The target is a nitroreductase/quinone reductase family protein from an unclassified Streptomyces.

Target sequence: MTSSIEEIITRFRANGGEVGGPFAGKHILLLHTVGRRSGQPLVNPLLYLTEGEALVVAGVNGGAEHDPQWVADLVAAGRATVELPDRQVVVRPYVLRGGDEYDRLYVRLLEYWSDLRAYSARAPRTIPIIKLERLAPAGCRVA

Starting minibinder: SPSYSKEERRQILEFLMFLLQMELRQARQSGDGDPEAREALERRYEAAKRMYDRVARELEEEQ

In silico complex, binder last:
């Protein structure tokens, strides 16, 4: 049986980030976004990998000609909260759509998540890669 | 057609269904989306679900 988004979120919070189903054996985060028009809060379970201090996610969709809506919402807000199993962090997005860094991160994502190839082949556009970089903590103010 | 195993195909379909749920959730909450686009997403989801259910059943029958 396939899990609903709500079931995935509930399992994430109850089981220290382990959700099973479409995410079995993978690391996920919960990206908190706000609908750019509706103002409605949404929680988005996403596969990620780490690179240095950045969290890296991909804007995969079900074959639509546009980015997933959470990408547009994230970019419009310019920041978001990421929920990890043991902490929350505030991040700023950096969107990559091509170039050497994009190509390198895409290879890393394929090594981690080989099914990405199947979804990329269905998309009529380049899948965006988003680097989520931590904003400096408030306690880092220089006196 | 690609030469995915039935287990791989089930996994691909399950994640595709998840991706479509994400899009549908957003479309339903915004309320100002194109109804034709929302209906197309619904049809894609139902098609993926039918294919998933069939592959899952076939895998169970092979055990």
């Amino acid at each position: 049986m396939t899990s609903s988004i709500e079931e995935i979120i509930t399992r994430f919070r109850a089981n220290g980030g382990e959700v099973g189903g479409p995410f079995a054996g993978k690391h996920i985060l919960l990206l908190h976004t706000v609908g750019r028009r509706s103002g409605q809060p949404l929680v988005n379970p996403l596969l990620y990998l780490t690179e240095g201090e950045a969290l890296v996610v991909a804007g995969v969709n079900g074959g639509a000609e546009h980015d997933p809506q959470w990408v547009a919402d994230l970019v419009a807000a310019g920041r978001a909260t990421v929920e990890l199993p043991d902490r929350q962090v505030v991040v700023r997005p950096y969107v990559l759509r091509g170039g050497d860094e994009y190509d390198r991160l895409y290879v890393r994502l394929l090594e981690y998540w080989s099914d990405l190839r199947a979804y990329s082949a269905r998309a009529p556009r380049t899948i965006p890669i988003i680097k989520l970089e931590r904003l400096a903590p408030a306690g880092c103010r220089v006196a | 057609s690609p030469s995915y195993s039935k287990e791989e195909r089930r996994q691909i379909l399950e994640f595709l269904m998840f991706l479509l749920q994400m899009e549908l959730r957003q479309a339903r909450q915004s309320g100002d989306g194109d109804p034709e686009a929302r209906e197309a997403l619904e049809r894609r989801y139902e098609a993926a679900k039918r294919m998933y259910d069939r592959v899952a059943r076939e895998l169970e029958e092979e055990q």

All structures and binding effects described here come from computation, not from measurement.

The first mutant carries E23Y and Q26T in the binder's first helix. Glu23 rests against the target's Pro68 and hydrogen-bonds to its Gln69 backbone, while Gln26 touches target Leu42 and Gln69 and hydrogen-bonds to Asp73. The result is a far poorer predicted binder than the start, with no reliable bound position. Bulky tyrosine and short threonine may fail to reproduce those hydrogen bonds, though their effects cannot be separated.

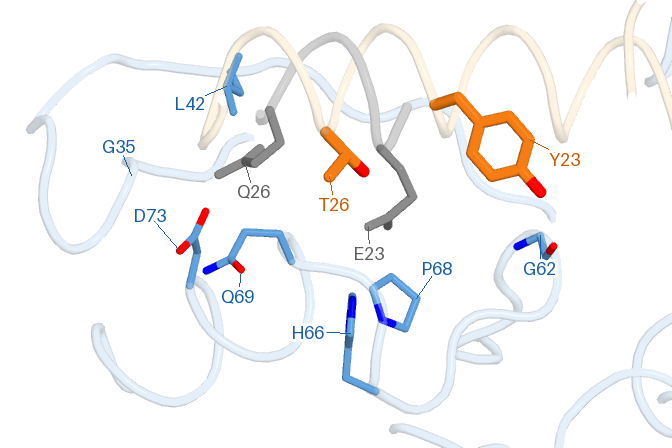
E23Y and Q26T are overlaid on the earlier pose near target Pro68, Gln69 and Asp73, with old side chains gray, new ones orange and target residues blue. Only one of the repeated predictions is pictured each time, with dashes for its possible hydrogen bonds; the text follows the consensus of the predictions, so the two can differ.

Next come R25S and Y52F. The binder's Arg25 lies against target Ile5 and Leu42 and hydrogen-bonds to Asn44 and the Val43 backbone; Tyr52, in its second helix, touches target Thr2. This pair makes a much poorer predicted binder, whose placement is uncertain. Serine probably cannot reach arginine's partners, although the missing tyrosine hydroxyl may also matter.

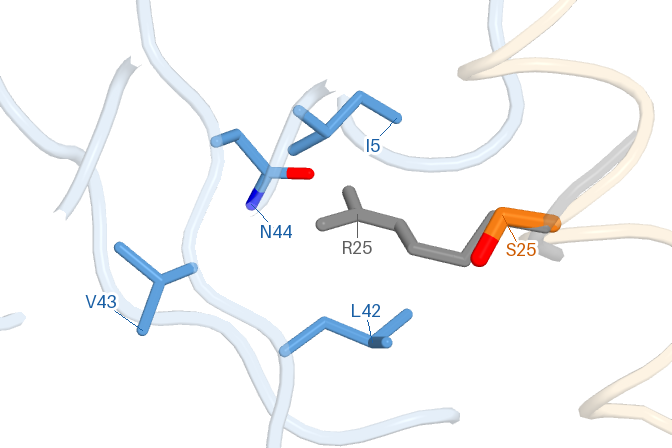
R25S is overlaid on the earlier pose beside target Ile5, Leu42, Val43 and Asn44.

Q21L replaces a first-helix glutamine that touches the target's Ile5 and hydrogen-bonds to its Ser3 backbone. Alone, it gives a far poorer predicted binder with no trustworthy pose. Leucine is similar in size but its side chain cannot hydrogen-bond, which suggests that the polar link matters here.

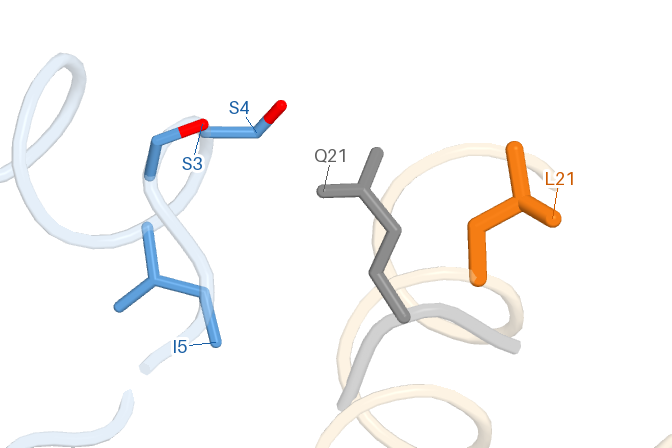
Q21L is shown with target Ser3, Ser4 and Ile5.

Further along that helix, Q29L changes a glutamine that only grazes target Ser38, Gln40 and Leu42. The mutant is a much poorer predicted binder and cannot be placed with confidence. Such light contacts do not explain so large a loss.

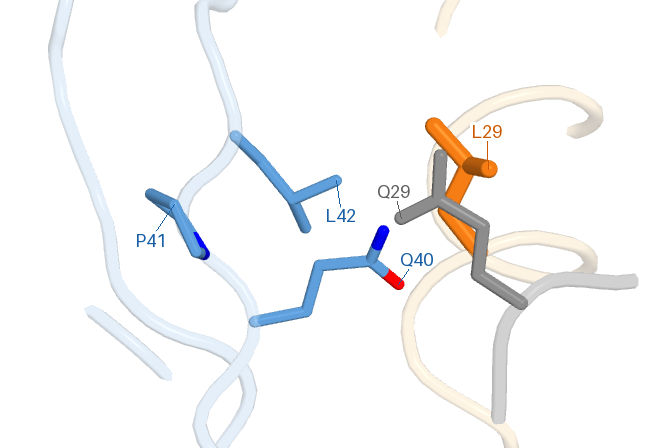
Q29L appears beside target Gln40, Pro41 and Leu42.

Q11E and F18R both alter the first helix. Gln11 brushes target Asp115 and Tyr119, whereas Phe18 nestles among target Ile5, Ile8, Phe23 and Pro45. A far poorer predicted binder results, without a dependable pose. Burying arginine's charge in that nonpolar patch is probably costly, and glutamate could also be repelled by Asp115.

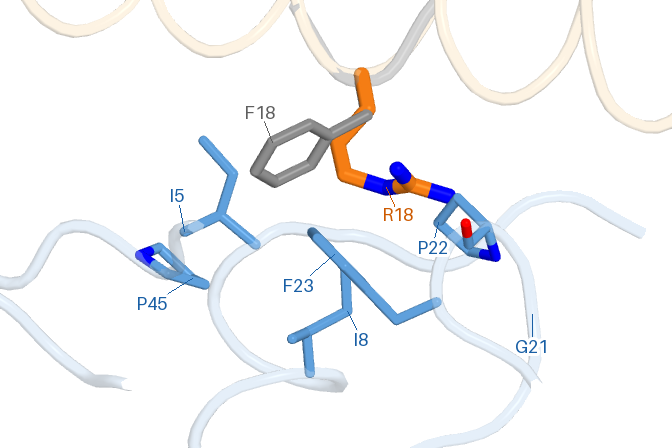
F18R is superimposed on the earlier pose among target Ile5, Ile8, Phe23 and Pro45.

In the second helix, R44I replaces an arginine that makes only glancing contact with target Gly62 and Ala64. This too is a much poorer predicted binder, and its position on the target is unresolved. The contacts offer no clear reason.

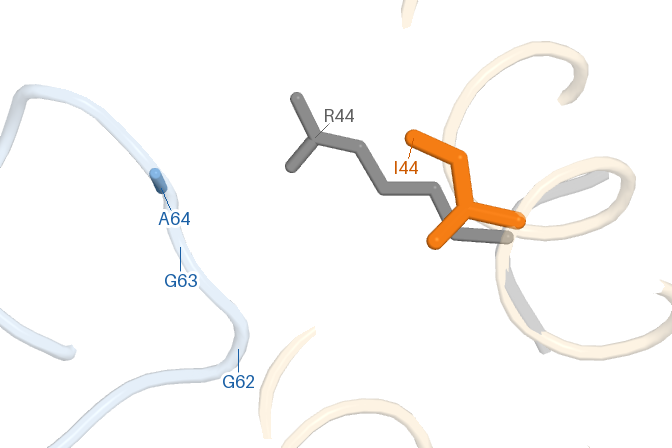
R44I is overlaid on the earlier pose near target Gly62, Gly63 and Ala64.

Another mutant combines L16T and E23V in the first helix. Leu16 touches target Gly62, and Glu23 meets target Pro68 and the Gln69 backbone. Together they yield a far poorer predicted binder with no convincing pose. Valine cannot keep glutamate's hydrogen bond, and both new side chains branch near the backbone, which may weaken the helix.

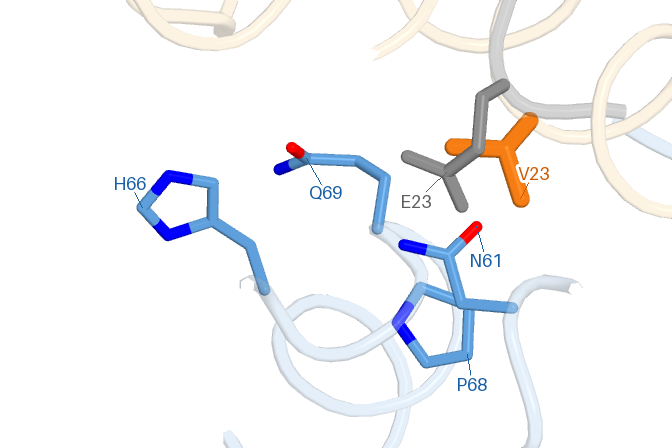
E23V is shown with target Asn61, His66, Pro68 and Gln69.

D32S changes a binder loop residue that forms a salt bridge with the target's Arg37. Here again is a much poorer predicted binder, lacking a reliable placement. Neutral serine cannot form that bridge, so negative charge near Arg37 may be valuable.

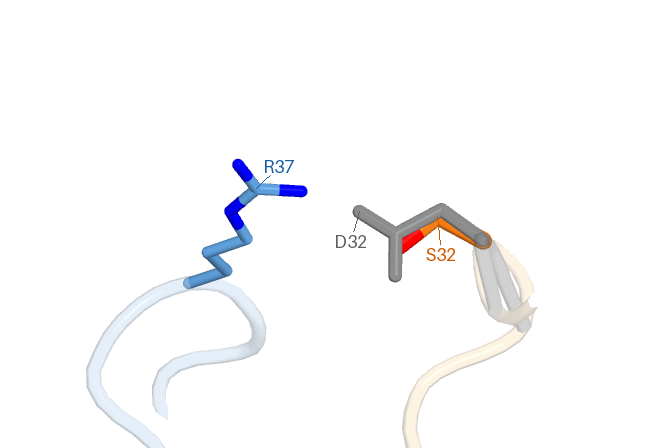
D32S is superimposed on the earlier pose beside target Arg37.

S30D replaces a serine late in the first helix that has no consistent target contact. The mutant is a better predicted binder than the start. Asp30 lies against target Arg37 and forms a salt bridge with it, while binder Glu23 gains packing with target Gln69 and binder Leu16 eases away from target Gly62. The added charge pairing is the likely benefit. S30D is carried forward in the running best.

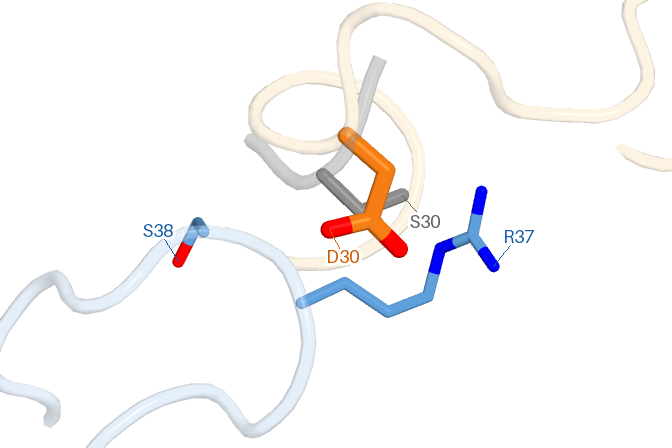
S30D appears with target Arg37 and Ser38.

On that background, Q11S and M22Q change the first helix. Gln11 skims target Asp115 and Tyr119, and Met22 fits against target Ile5, Asn44 and Trp70. Compared with the running best, this is a far poorer predicted binder. Ser11 hydrogen-bonds to Asp115, but Gln22 keeps only Ile5, and losses elsewhere include the hydrogen bond from binder Arg25 to Asn44. A polar amide may suit methionine's largely nonpolar site badly, though this pair cannot establish that.

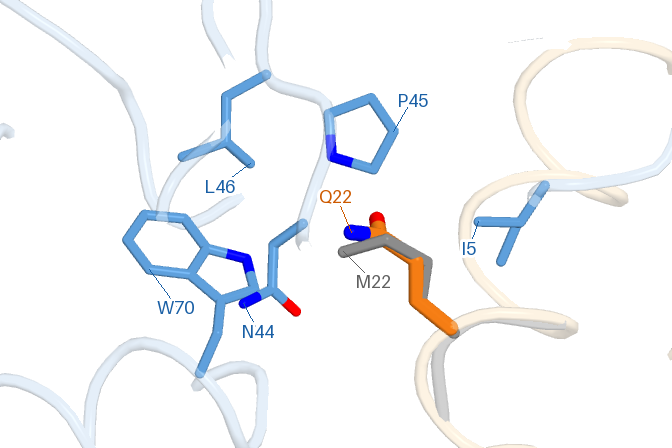
M22Q is shown among target Ile5, Asn44, Pro45 and Trp70.

Y4V and I12R follow. Tyr4, in a binder loop, lightly touches target Ala118; Ile12, in the first helix, contacts target Asp115 and Tyr119, with a backbone hydrogen bond to the latter. The mutant is a comparable predicted binder, and neither replacement is kept. Val4 has no steady partner, and Arg12 forms a salt bridge with Asp115 but loses Tyr119. Binder Asp30 gains hydrogen bonds to the target backbone while packing slips elsewhere, so gains and losses may cancel.

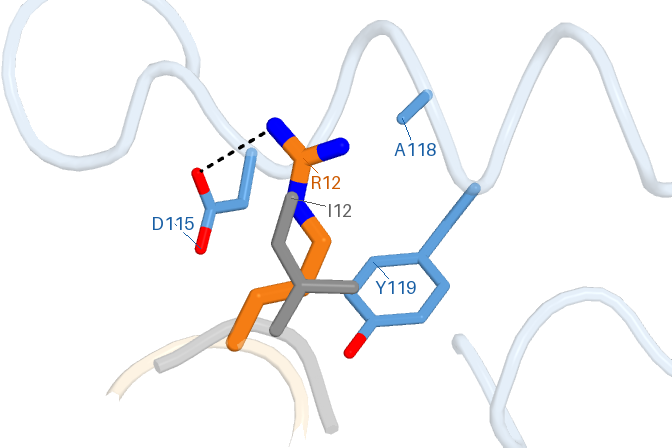
I12R appears beside target Asp115, Ala118 and Tyr119.

L19N and R25Y alter two first-helix residues: Leu19, which touches target Val60 and Asn61, and Arg25, which engages target Ile5 and the strand from Leu42 to Asn44. They produce a much poorer predicted binder that cannot be positioned reliably. Asparagine offers less nonpolar surface, and tyrosine is unlikely to copy arginine's hydrogen bonds; either could be responsible.

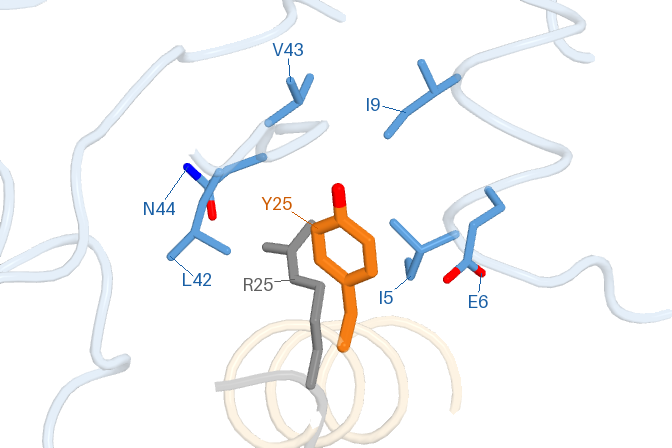
R25Y is shown near target Ile5, Leu42, Val43 and Asn44.

L16A and F18I shrink two side chains in the same helix. Leu16 now just brushes target Gly62 and Tyr119, while Phe18 sits among target Ile5, Ile8, Phe23 and Pro45. The outcome is a poorer predicted binder. Ala16 grazes Tyr119, and Ile18 keeps Ile8 and Phe23 and reaches target Pro22, but loses Ile5 and Pro45. Isoleucine probably fills the patch less well than an aromatic ring, though L16A may contribute.

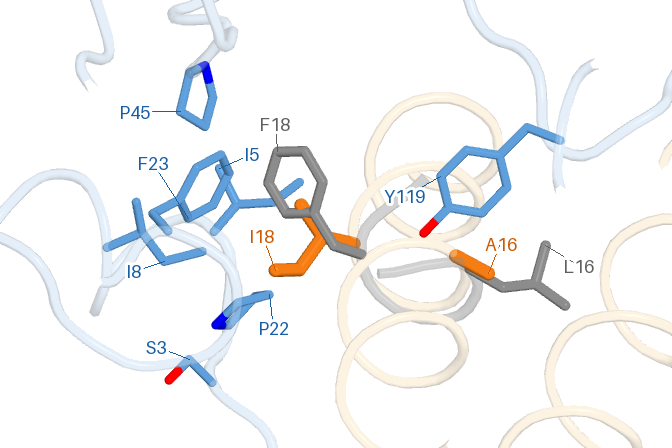
F18I and L16A appear with target Ile5, Ile8, Pro22, Phe23, Pro45 and Tyr119.

Q11S is now paired with L19Y. Binder Gln11 lies at the fringe of target Asp115 and Tyr119, and binder Leu19 rests on target Val60 and Asn61. This combination is a better predicted binder. Ser11 hydrogen-bonds to Asp115, while Tyr19 keeps leucine's partners and adds target Gly62, Trp113 and Tyr119. Elsewhere, binder Gln29 gains a hydrogen bond to the target's Pro41 backbone, though some packing is lost, including that of binder Met22 with target Trp70. The larger ring plausibly helps by reaching aromatic neighbors, but neither replacement is tested alone. Both join S30D in the running best.

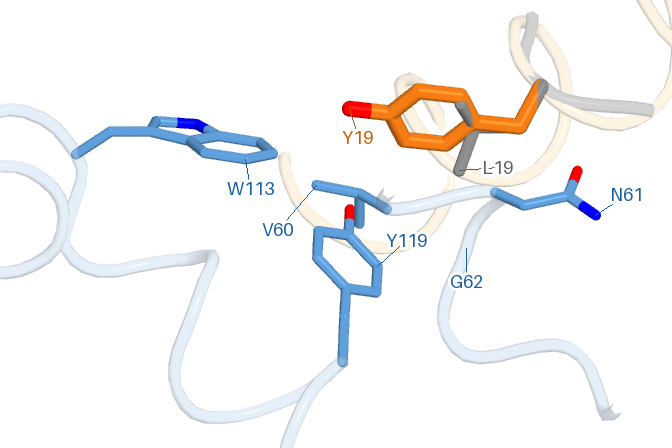
L19Y is shown among target Val60, Asn61, Gly62, Trp113 and Tyr119.

M22Q is then made by itself, where methionine touches target Ile5 and Asn44. It makes for a far poorer predicted binder. Gln22 retains Ile5 and hydrogen-bonds to the target's Pro45 backbone, but binder Glu23, Arg25 and Gln26 lose their hydrogen bonds to target Gln69, Asn44 and Asp73, respectively. Glutamine here seems to unsettle its neighbors, which may also explain the earlier mutant containing M22Q. One new hydrogen bond can come at the cost of others.

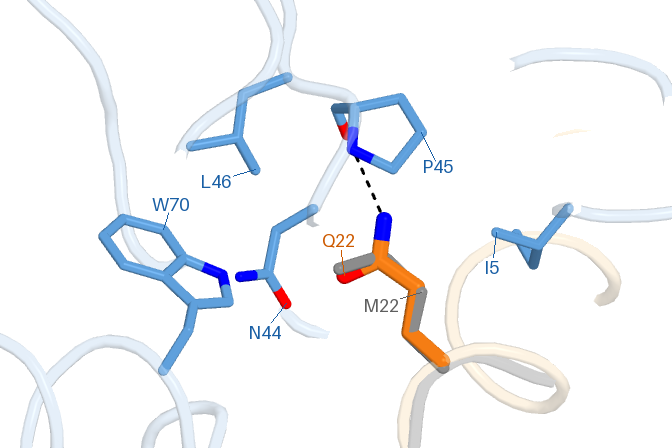
M22Q appears with target Ile5, Asn44, Pro45 and Leu46.

R54Q changes a second-helix arginine with no lasting target contact. As a predicted binder, the mutant is about level with the running best and is not retained. Gln54 finds no steady partner either, as expected for a position outside the interface.

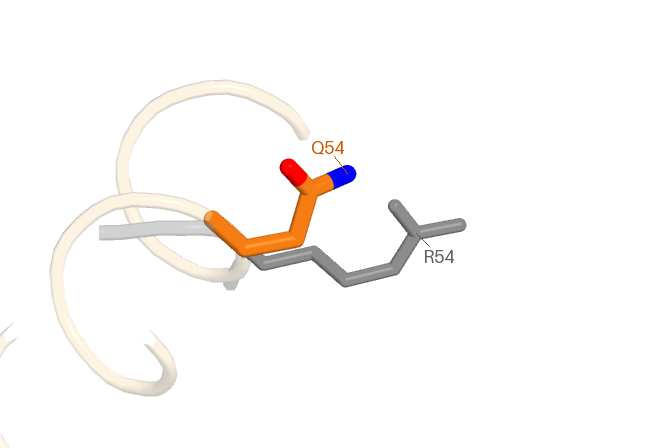
R54Q is shown with no target residue close enough to draw.

Q26L replaces the first-helix glutamine that touches target Leu42 and Gln69 and hydrogen-bonds to Asp73. The result is a much poorer predicted binder with an uncertain pose. Leucine lacks the amide, and the threonine tried earlier alongside E23Y is shorter, so this site may need both polarity and reach.

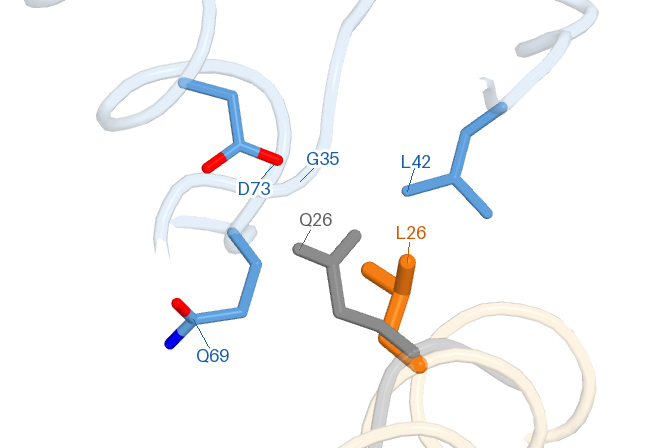
Q26L is overlaid on the earlier pose near target Leu42, Gln69 and Asp73.

M22L puts leucine in place of the methionine lying against target Ile5 and Asn44. It gives a similar predicted binder, leaving the running best unchanged. Leu22 keeps Ile5, binder Asp30 gains hydrogen bonds to the backbone of target Arg36 and Arg37, and binder Gln26 and Gln29 lose some contacts. Set beside glutamine, leucine suggests that nonpolar character matters more than exact shape here.

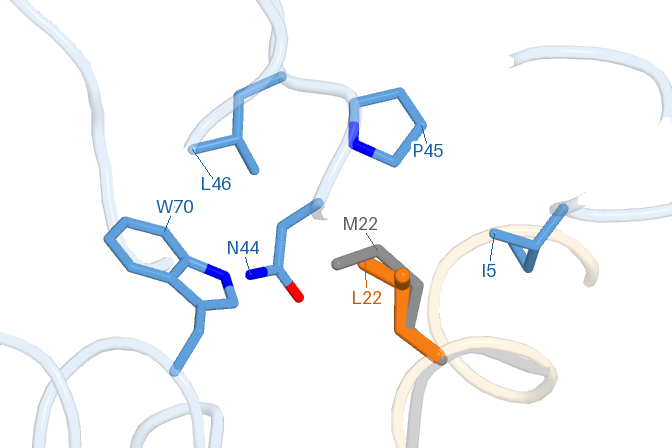
M22L is shown among target Ile5, Asn44, Pro45 and Trp70.

The overall best design carries Q11S, L19Y and S30D, and is a far better predicted binder than the start, with a confidently modelled interface.

Final sequence: SPSYSKEERRSILEFLMFYLQMELRQARQDGDGDPEAREALERRYEAAKRMYDRVARELEEEQ

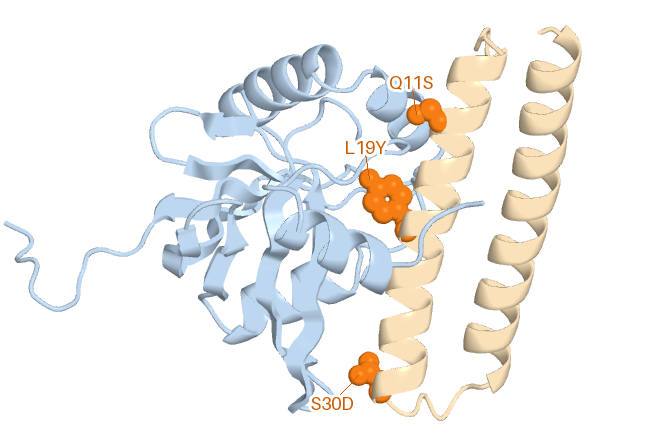
The whole final complex shows the target in pale blue and the binder in pale orange, with the Q11S, L19Y and S30D side chains as orange spheres.

Against this target, the predictions favor a helix with a nonpolar center and polar anchors. In the binder's center, Phe15 contacts target Pro22, Phe23, Leu47, Trp113 and Tyr119, although it is never varied. Aromatic rings appear to suit position 18, by target Ile5 and Phe23, and position 19, by target Trp113 and Tyr119, with that evidence coming from paired replacements. Position 22 accepts methionine or leucine.

Around this center, the predictions favor binder Gln21 for the target's Ser3 backbone, Gln26 for target Asp73, and acidic residues at binder positions 30 and 32 near target Arg37. Paired replacements give less direct support to binder Ser11, Glu23 and Arg25, which hydrogen-bond to target Asp115, Gln69 and Asn44, respectively.

The predictions argue against leucine at binder positions 21, 26 or 29, glutamine at 22, serine at 32, isoleucine at 44 and probably charge at 18. Even residues that seem scarcely engaged, such as the binder's Gln29 and Arg44 in the starting design, cannot be assumed free to change.